Student: The target is the antibiotic biosynthesis monooxygenase from Tessaracoccus antarcticus: MDHMGQRIMGVVTAHVAPEREEEFLAGIREILAGEKPDGFLRYEVLRGRDGLWLIHSVWRDREAMSALRAQGKTPAALMLLDRVGATHSHDLFTIEVST

The starting nanobody, numbered sequentially like the target, is: QVQLVESGGGLVQAGGSLRLSCAASGRTFIIYTMGWFRQAPGKEREIVGAIASGSDITYYADSVRGRVTISRDYAQNTVYLQMNSLKPEDTAVYYCAASNRSGPELLPREGNYRYWGQGTQVTVSS

Predicted complex (target, then binder):
Amino acid sequence: MDHMGQRIMGVVTAHVAPEREEEFLAGIREILAGEKPDGFLRYEVLRGRDGLWLIHSVWRDREAMSALRAQGKTPAALMLLDRVGATHSHDLFTIEVST
Amino acid sequence: QVQLVESGGGLVQAGGSLRLSCAASGRTFIIYTMGWFRQAPGKEREIVGAIASGSDITYYADSVRGRVTISRDYAQNTVYLQMNSLKPEDTAVYYCAASNRSGPELLPREGNYRYWGQGTQVTVSS
């Protein structure tokens, strides 16, 4: 029997120029210090090679994610990526299995 | 994957207003950057404006700046193009387009957009 089944992971893949990475990280820390949207569960920011970054966000369900946008609220991390001029892509996944 | 259907096109007098709608279907509308493009007879398709995923930052082509507004309704999975002070040169087929990619240089680029509607005709008469 599925016990949670409906949590969603947003995966943002981004390329941040080396000279903008300090600004990016400072902005991320500011976001993490602030209040989180309803239905948001957790966040991971992963540094890769050659300017690659991943941002994983986990949400209670798809409805919580949609409700944020329906309230006119903008995900702060995506605004930050646009501010530092990063090219990024966004994909959504249903979390099928987790611990 | 997303399907896009434009509506709201028609005949309007110069100086008038028209609101185009783009209904999106699919499970991931909330991640898409949305664009409006147009193609007049004998001309290449051109950007009208775009609205970034997430941030909802907008871009408008110079030819329409100040006369158009893009907005989106996440609850209804719909993007709108409000056009005011219409001119005969705005006559074109208008297309809605979507991409899961974003970035300052990508918003106006036709090649960024993977999904396209079939278009809706706007005709502005003198």
């Amino acid at each position: 029997m599925d016990h949670m089944g409906q949590r969603i992971m947003g995966v943002v893949t981004a390329h941040v120029a080396p000279e903008r990475e300090e600004e990016f990280l400072a902005g991320i820390r500011e976001i993490l210090a602030g209040e989180k949207p309803d239905g948001f569960l957790r966040y991971e920011v992963l540094r890769g090679r050659d300017g690659l970054w991943l941002i994983h966000s986990v949400w209670r369900d798809r409805e919580a994610m949609s409700a944020l946008r329906a309230q006119g609220k903008t995900p702060a991390a995506l605004m930050l990526l646009d501010r530092v001029g990063a090219t990024h892509s966004h994909d959504l996944f249903t979390i099928e299995v987790s611990t | 994957q997303v399907q896009l259907v434009e509506s709201g096109g028609g005949l309007v007098q110069a100086g008038g207003s028209l609101r185009l709608s783009c209904a999106a279907s699919g499970r991931t509308f909330i991640i898409y950057t949305m664009g409006w493009f147009r193609q007049a007879p004998g001309k290449e398709r051109e950007i009208v404006g775009a609205i970034a995923s997430g941030s909802d930052i907008t871009y408008y082509a110079d030819s329409v700046r100040g006369r158009v507004t893009i907005s989106r309704d996440y609850a209804q999975n719909t993007v709108y193009l409000q056009m005011n002070s219409l001119k005969p040169e705005d006559t074109a087929v208008y297309y809605c387009a979507a991409s899961n990619r974003s970035g300052p240089e990508l918003l106006p680029r036709e090649g960024n957009y993977r999904y396209w509607g079939q278009g809706t005709q706007v005709t502005v008469s003198s």

Tutor: Every structure and outcome here is a prediction, with no binding measurements behind it.

Student: What does I30V/N100G/L106V do to the nanobody?

Tutor: Computed binding goes down sharply, and no reliable complex is predicted. Originally, I30 lies against target M65 and L92, N100 hydrogen-bonds to the backbone of target H90, and L106 meets target T87. Smaller side chains may weaken the packing, and glycine may loosen CDR3.

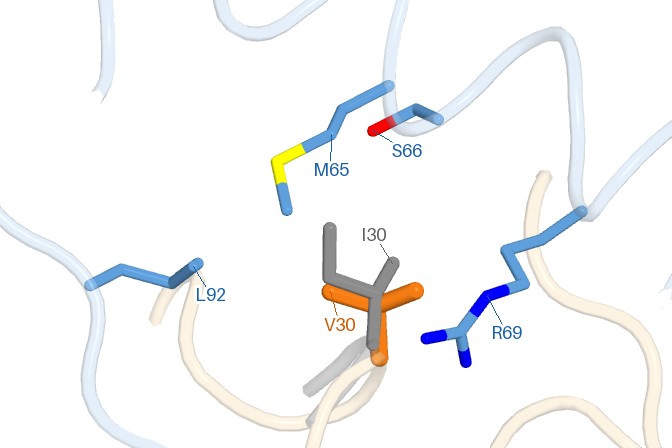
I30V on the earlier pose by target M65 and L92, with old side chain gray, new orange and target blue. Each close-up shows one of several predicted models, with close polar atoms joined by dashes; the text goes by what most predictions agree on, which may be fewer bonds.

Student: How does S53L/I57R fare?

Tutor: It scores above the start and becomes the template. In CDR2, R57 keeps isoleucine's contact with target D82 and adds a salt bridge, plausibly the benefit, while L53 only grazes target T74. The pose also shifts and CDR1 rearranges its contacts, so the credit is uncertain.

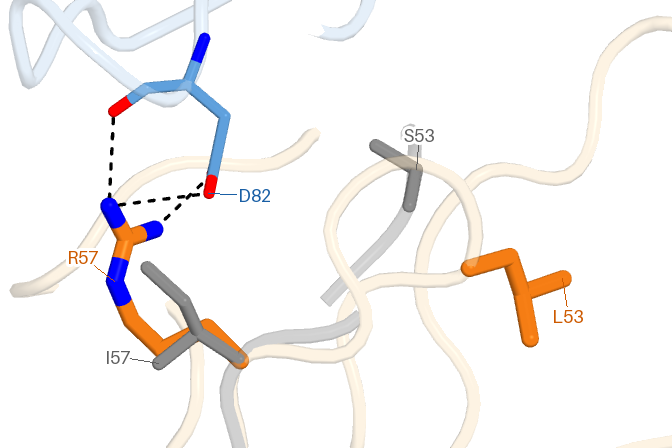
S53L/I57R with target D82, the old binder overlaid on the new pose.

Student: What about R101S/P104H?

Tutor: That scores far below the template, with no dependable pose. In the template's CDR3, R101 rests against target S89 and P104 against target G85. Losing arginine's reach or proline's rigidity could unsettle this loop.

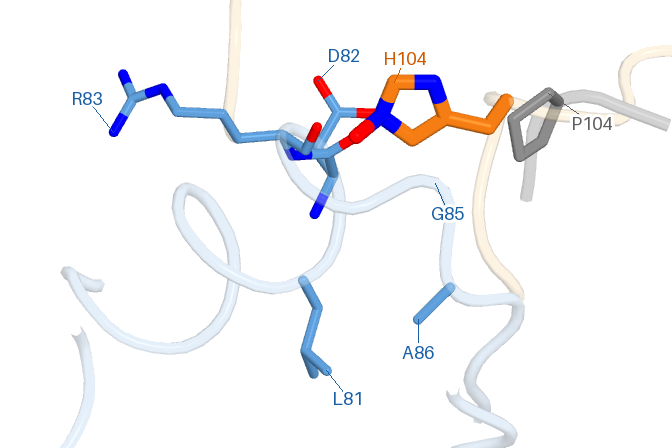
P104H near target G85 and A86.

Student: And I30E/G54K/S55K?

Tutor: Computed binding goes far down, and the binder cannot be placed reliably. Template G54 makes a backbone hydrogen bond with target T74, and S55 hydrogen-bonds to target D82. Lysines may crowd this turn, while E30 would bring a charge near the target's hydrophobic L92.

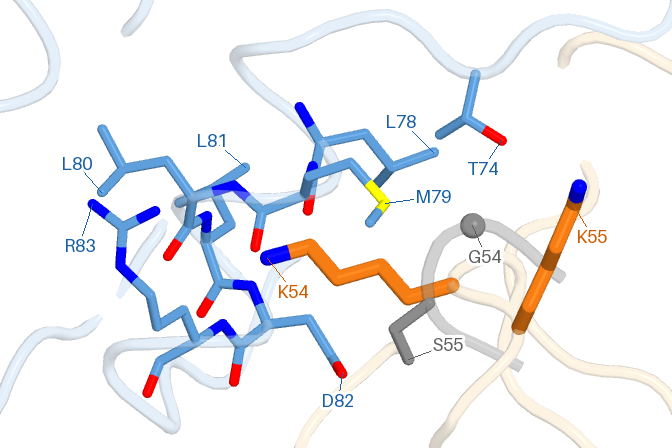
G54K/S55K on the earlier pose, near target T74, M79 and D82.

Student: What happens with I30S/S55R/P104R?

Tutor: It scores far below the template, leaving the pose uncertain. Although target D82 is acidic, arginine may be too long to replace the hydrogen bond from binder S55. The binder also gives up a hydrophobic side chain at 30 and the proline beside target G85.

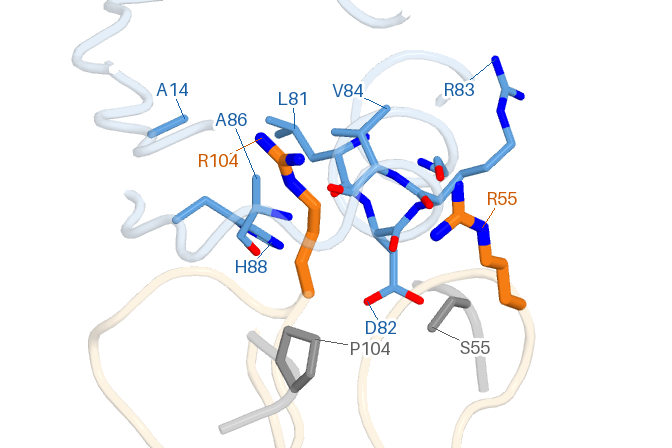
S55R/P104R on the earlier pose, near target M79, D82 and A86.

Student: How about G54T/N100H/G103V?

Tutor: Computed binding goes down steeply, without a trustworthy pose. Template G54 adjoins target T74, G103 skims target A86 and T87, and N100 bonds to target H90. Branched residues may resist the bends glycine allows, and histidine may not reproduce asparagine's bonding.

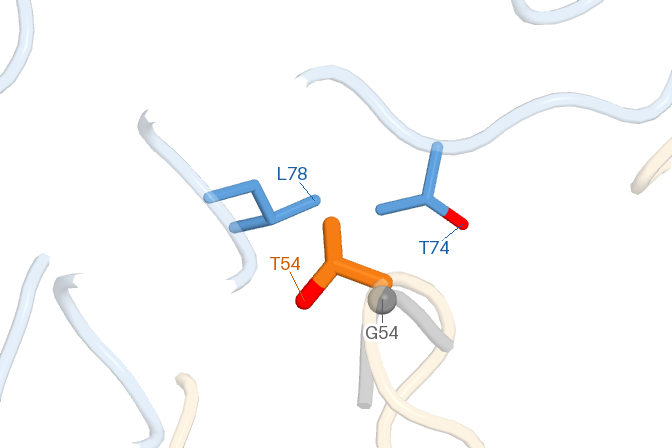
G54T on the earlier pose, beside target T74 and L78.

Student: What comes of S102M/P104V?

Tutor: The pair scores far below the template and yields no reliable complex. Binder S102 pairs backbone to backbone with H88 on a target strand. A larger side chain there, or losing the nearby proline, might disturb that alignment.

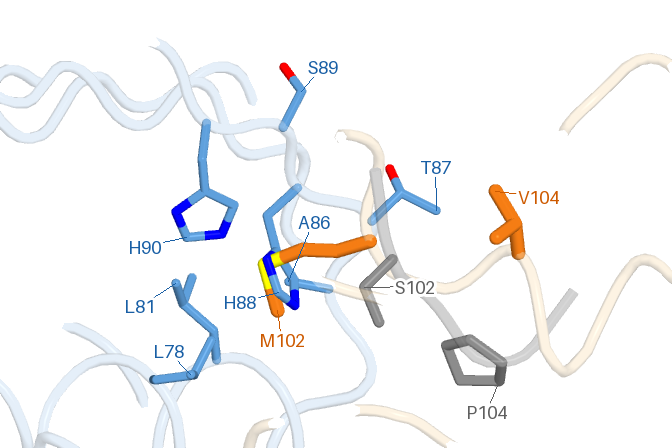
S102M/P104V on the earlier pose, near target A86, T87 and H88.

Student: What does the I30F/L53S/E110R trial show?

Tutor: Computed binding goes up, making this the template. Where I30 only brushed target H90 and L92, F30 nestles against target M65, S66, R69 and L92 in a shifted pose. The ring plausibly fills this patch better. Neither the restored S53 nor R110 makes steady contact, though either could contribute indirectly.

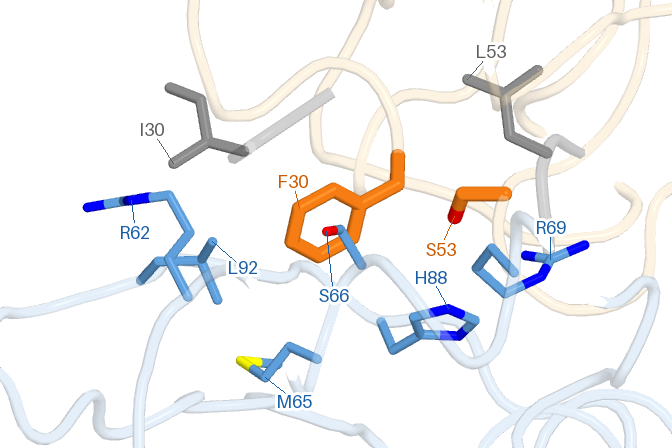
I30F/L53S near target M65, R69 and L92, the old binder overlaid on the new pose.

Student: And F30Y/I31M/D56S?

Tutor: It scores below the template. Y30 keeps target R69 but trades M65, S66 and L92 for P75, while position 31 swaps target L92 for L78. S56 makes only faint contact, and binder R57 loses its salt bridge. Those losses may outweigh the new contacts.

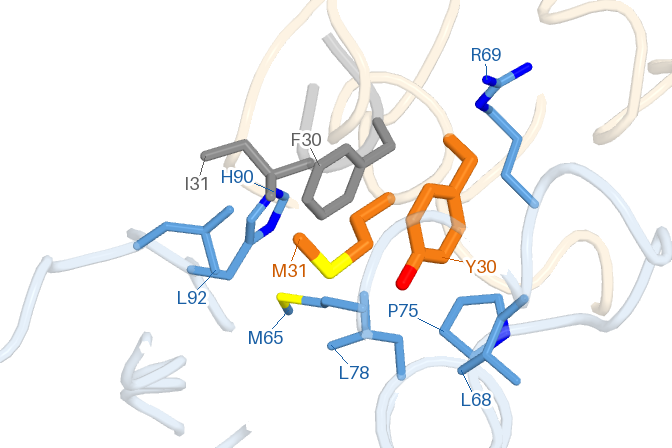
F30Y/I31M among target R69, P75, L78 and H90.

Student: Where does T28S/R101I land?

Tutor: Far below the template. The contacts of T28 with target L92 and R101 with target S89 fade to glancing ones, and binder N100 loses a hydrogen bond to target D91. The smaller replacements seem to leave both loops less supported.

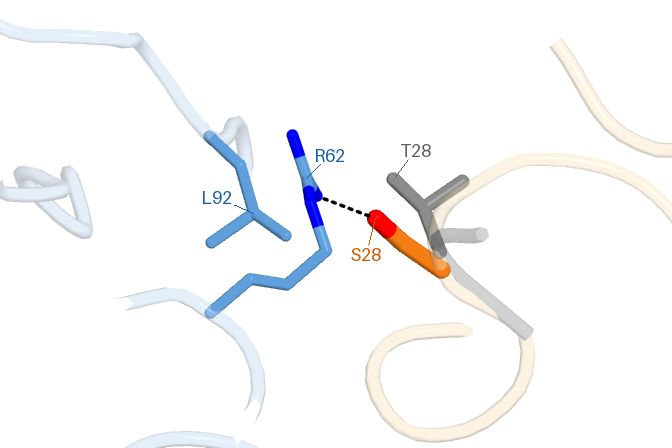
T28S beside target R62 and L92.

Student: What about F30N/S102Y?

Tutor: Computed binding goes down heavily. N30 engages target R69 but loses M65, S66 and L92, suggesting that a small polar residue covers this patch poorly. Y102 keeps the backbone pairing with target H88 and adds a hydrogen bond to target D82, while binder L106 loses target T87. An extra hydrogen bond does not guarantee improvement.

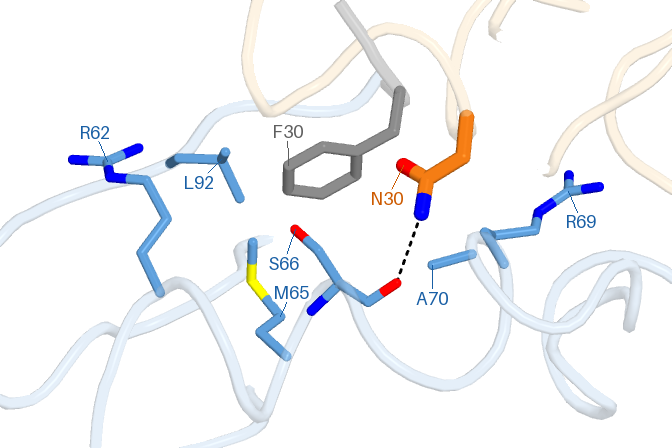
F30N near target M65, R69 and L92.

Student: How does F30L/L106Q compare?

Tutor: It scores far below the template. L30 still meets target S66 and R69 but misses the hydrophobic M65 and L92. Q106 stays against target T87, though with a more polar side chain. Either substitution could cost hydrophobic burial.

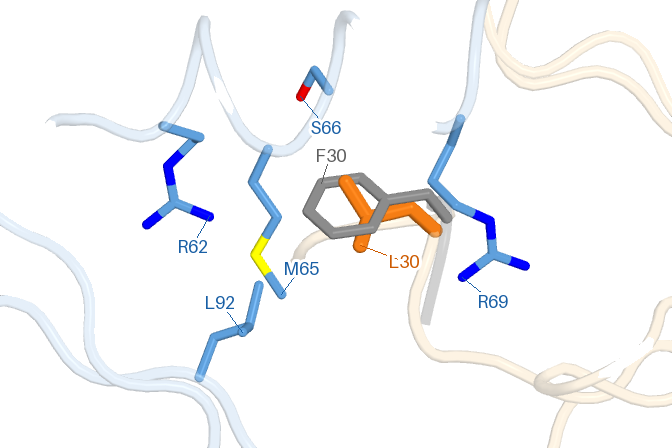
F30L near target M65, S66, R69 and L92.

Student: What follows from I31Q/R57H/L106S?

Tutor: Computed binding goes far down, with no credible pose. Polar residues replace I31, which lay against target H90 and L92, and L106, which met target T87. Histidine, shorter and mostly neutral, is unlikely to preserve the salt bridge to target D82.

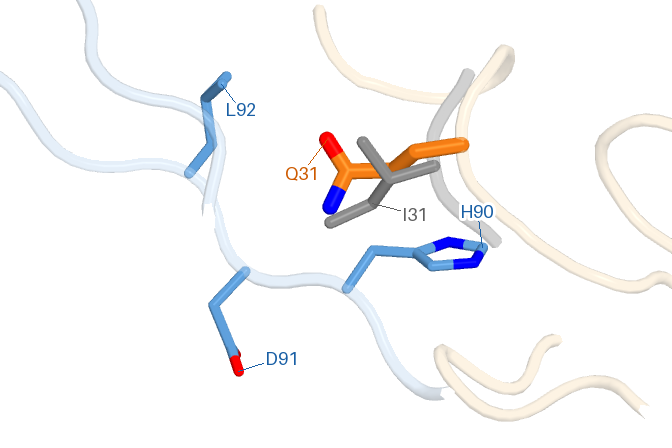
I31Q beside target H90, D91 and L92.

Student: And F30M/R57E/L106Y?

Tutor: This scores far below the template, and its placement is unresolved. E57 would face target D82 with a like charge, so repulsion is plausible. Losing the binder's F30 ring or adding bulk beside target T87 may also matter.

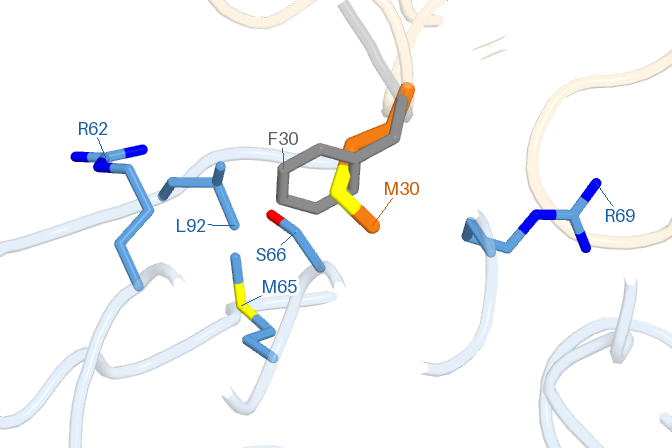
F30M near target M65, R69 and L92.

Student: What does R101T/S102T do?

Tutor: Computed binding goes down sharply, and no pose is dependable. The original residues lie along target S89 and H88. Threonine branches close to the backbone, which might distort this tight pairing.

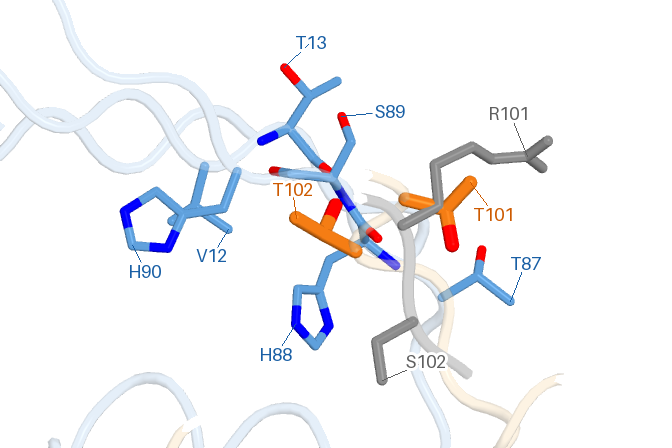
R101T/S102T on the earlier pose, along target H88, S89 and H90.

Student: How about R27N/D56G?

Tutor: It scores above the template and replaces it. R27 pressed against target R62, whereas N27 only skims it, possibly easing repulsion between positive charges. Position 56 has no steady contact before or after. The pose shifts, with binder F29 settling against target M65 and L92 as F30 leaves target M65 and S66.

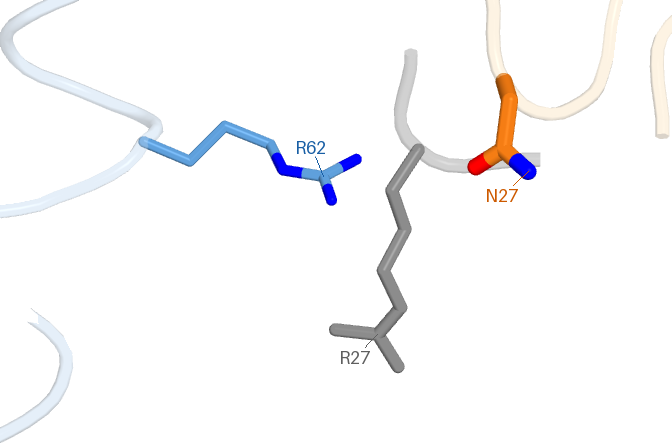
R27N beside target R62.

Student: What happens with F29L/F30I?

Tutor: Computed binding goes down. L29 keeps target L92 but exchanges M65 and D91 for R62 and S66. I30 retains phenylalanine's partners, target D91 and L92. The aromatic pair may fill this surface more fully.

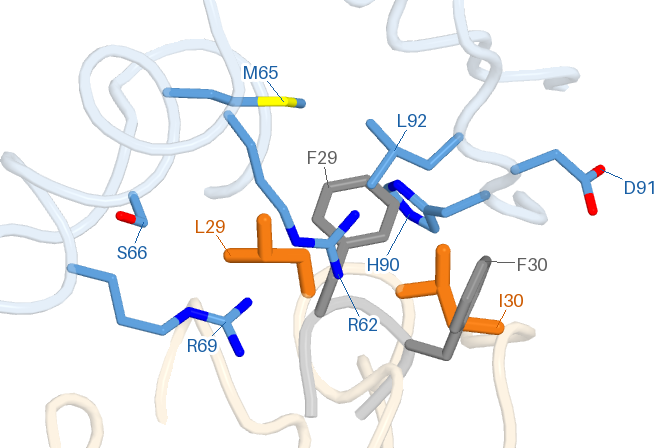
F29L/F30I among target R62, M65, D91 and L92.

Student: And S55N/R101L?

Tutor: The variant scores far below the template and has no reliable pose. S55 fits against target M79 and hydrogen-bonds to target D82, a geometry asparagine may not match. Leucine may lack the reach of R101 along target S89.

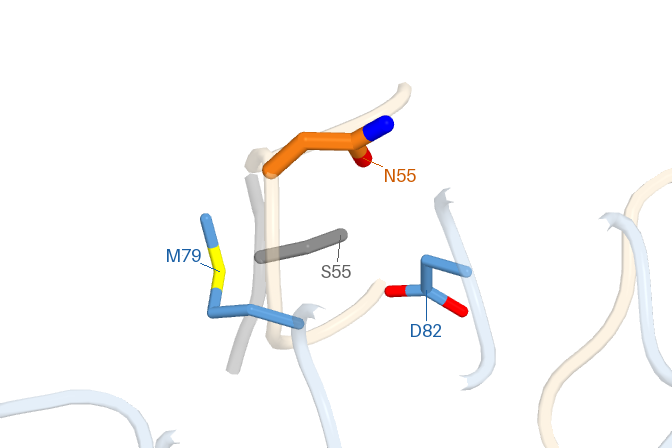
S55N beside target M79 and D82.

Student: How does F29L/G54Y/R101Y fare?

Tutor: Computed binding goes down a long way. Y54 spreads across target T74, L78, M79, D82 and H88, but binder S55 loses its hold on D82, perhaps displaced by the ring. L29 loses target D91 and L92, while Y101 still meets target S89. The added contacts apparently cannot replace those lost.

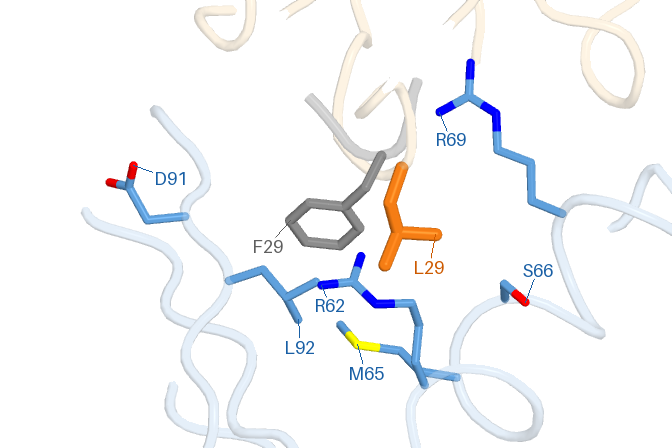
F29L near target M65, S66, R69 and L92.

Student: Which design is best overall?

Tutor: The one carrying R27N/I30F/D56G/I57R/E110R, which scores far above the start and has a confidently predicted interface: QVQLVESGGGLVQAGGSLRLSCAASGNTFFIYTMGWFRQAPGKEREIVGAIASGSGRTYYADSVRGRVTISRDYAQNTVYLQMNSLKPEDTAVYYCAASNRSGPELLPRRGNYRYWGQGTQVTVSS

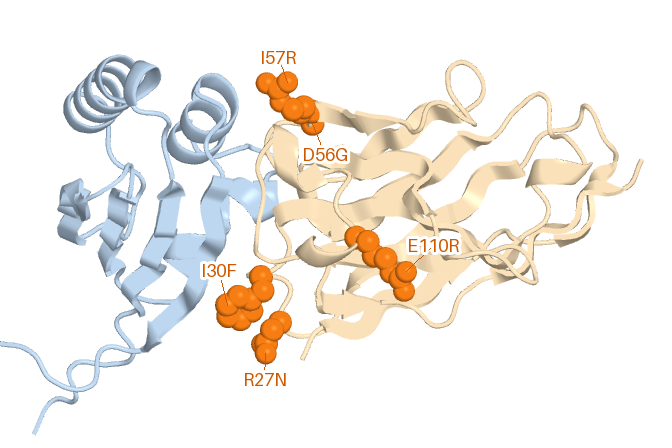
The final complex, target pale blue and binder pale orange, with side chains that differ from the start as orange spheres.

Student: What does this target want from a binder?

Tutor: The predictions favor phenylalanines at binder 29 and 30, covering target M65, D91 and L92, with the neighboring backbone bonding to target R69 and a neutral residue at 27 near target R62. Framework Y74 adds packing against the target's G72 to P75 loop.

In CDR2, they favor glycine at 54 beside target T74, with serine at 55 and arginine at 57 both engaging target D82. In CDR3, they favor keeping N100 and S102 paired with the backbone of target H90 and H88, supported by the long R101, rigid P104 and hydrophobic L106.

Substitutions always come in groups here, so individual preferences remain inferences. Still, the predictions argue against smaller or more polar residues at binder 30, bulk at 54 or 55, losing the positive charge at 57, and reworking the CDR3 stretch that follows the target's strand.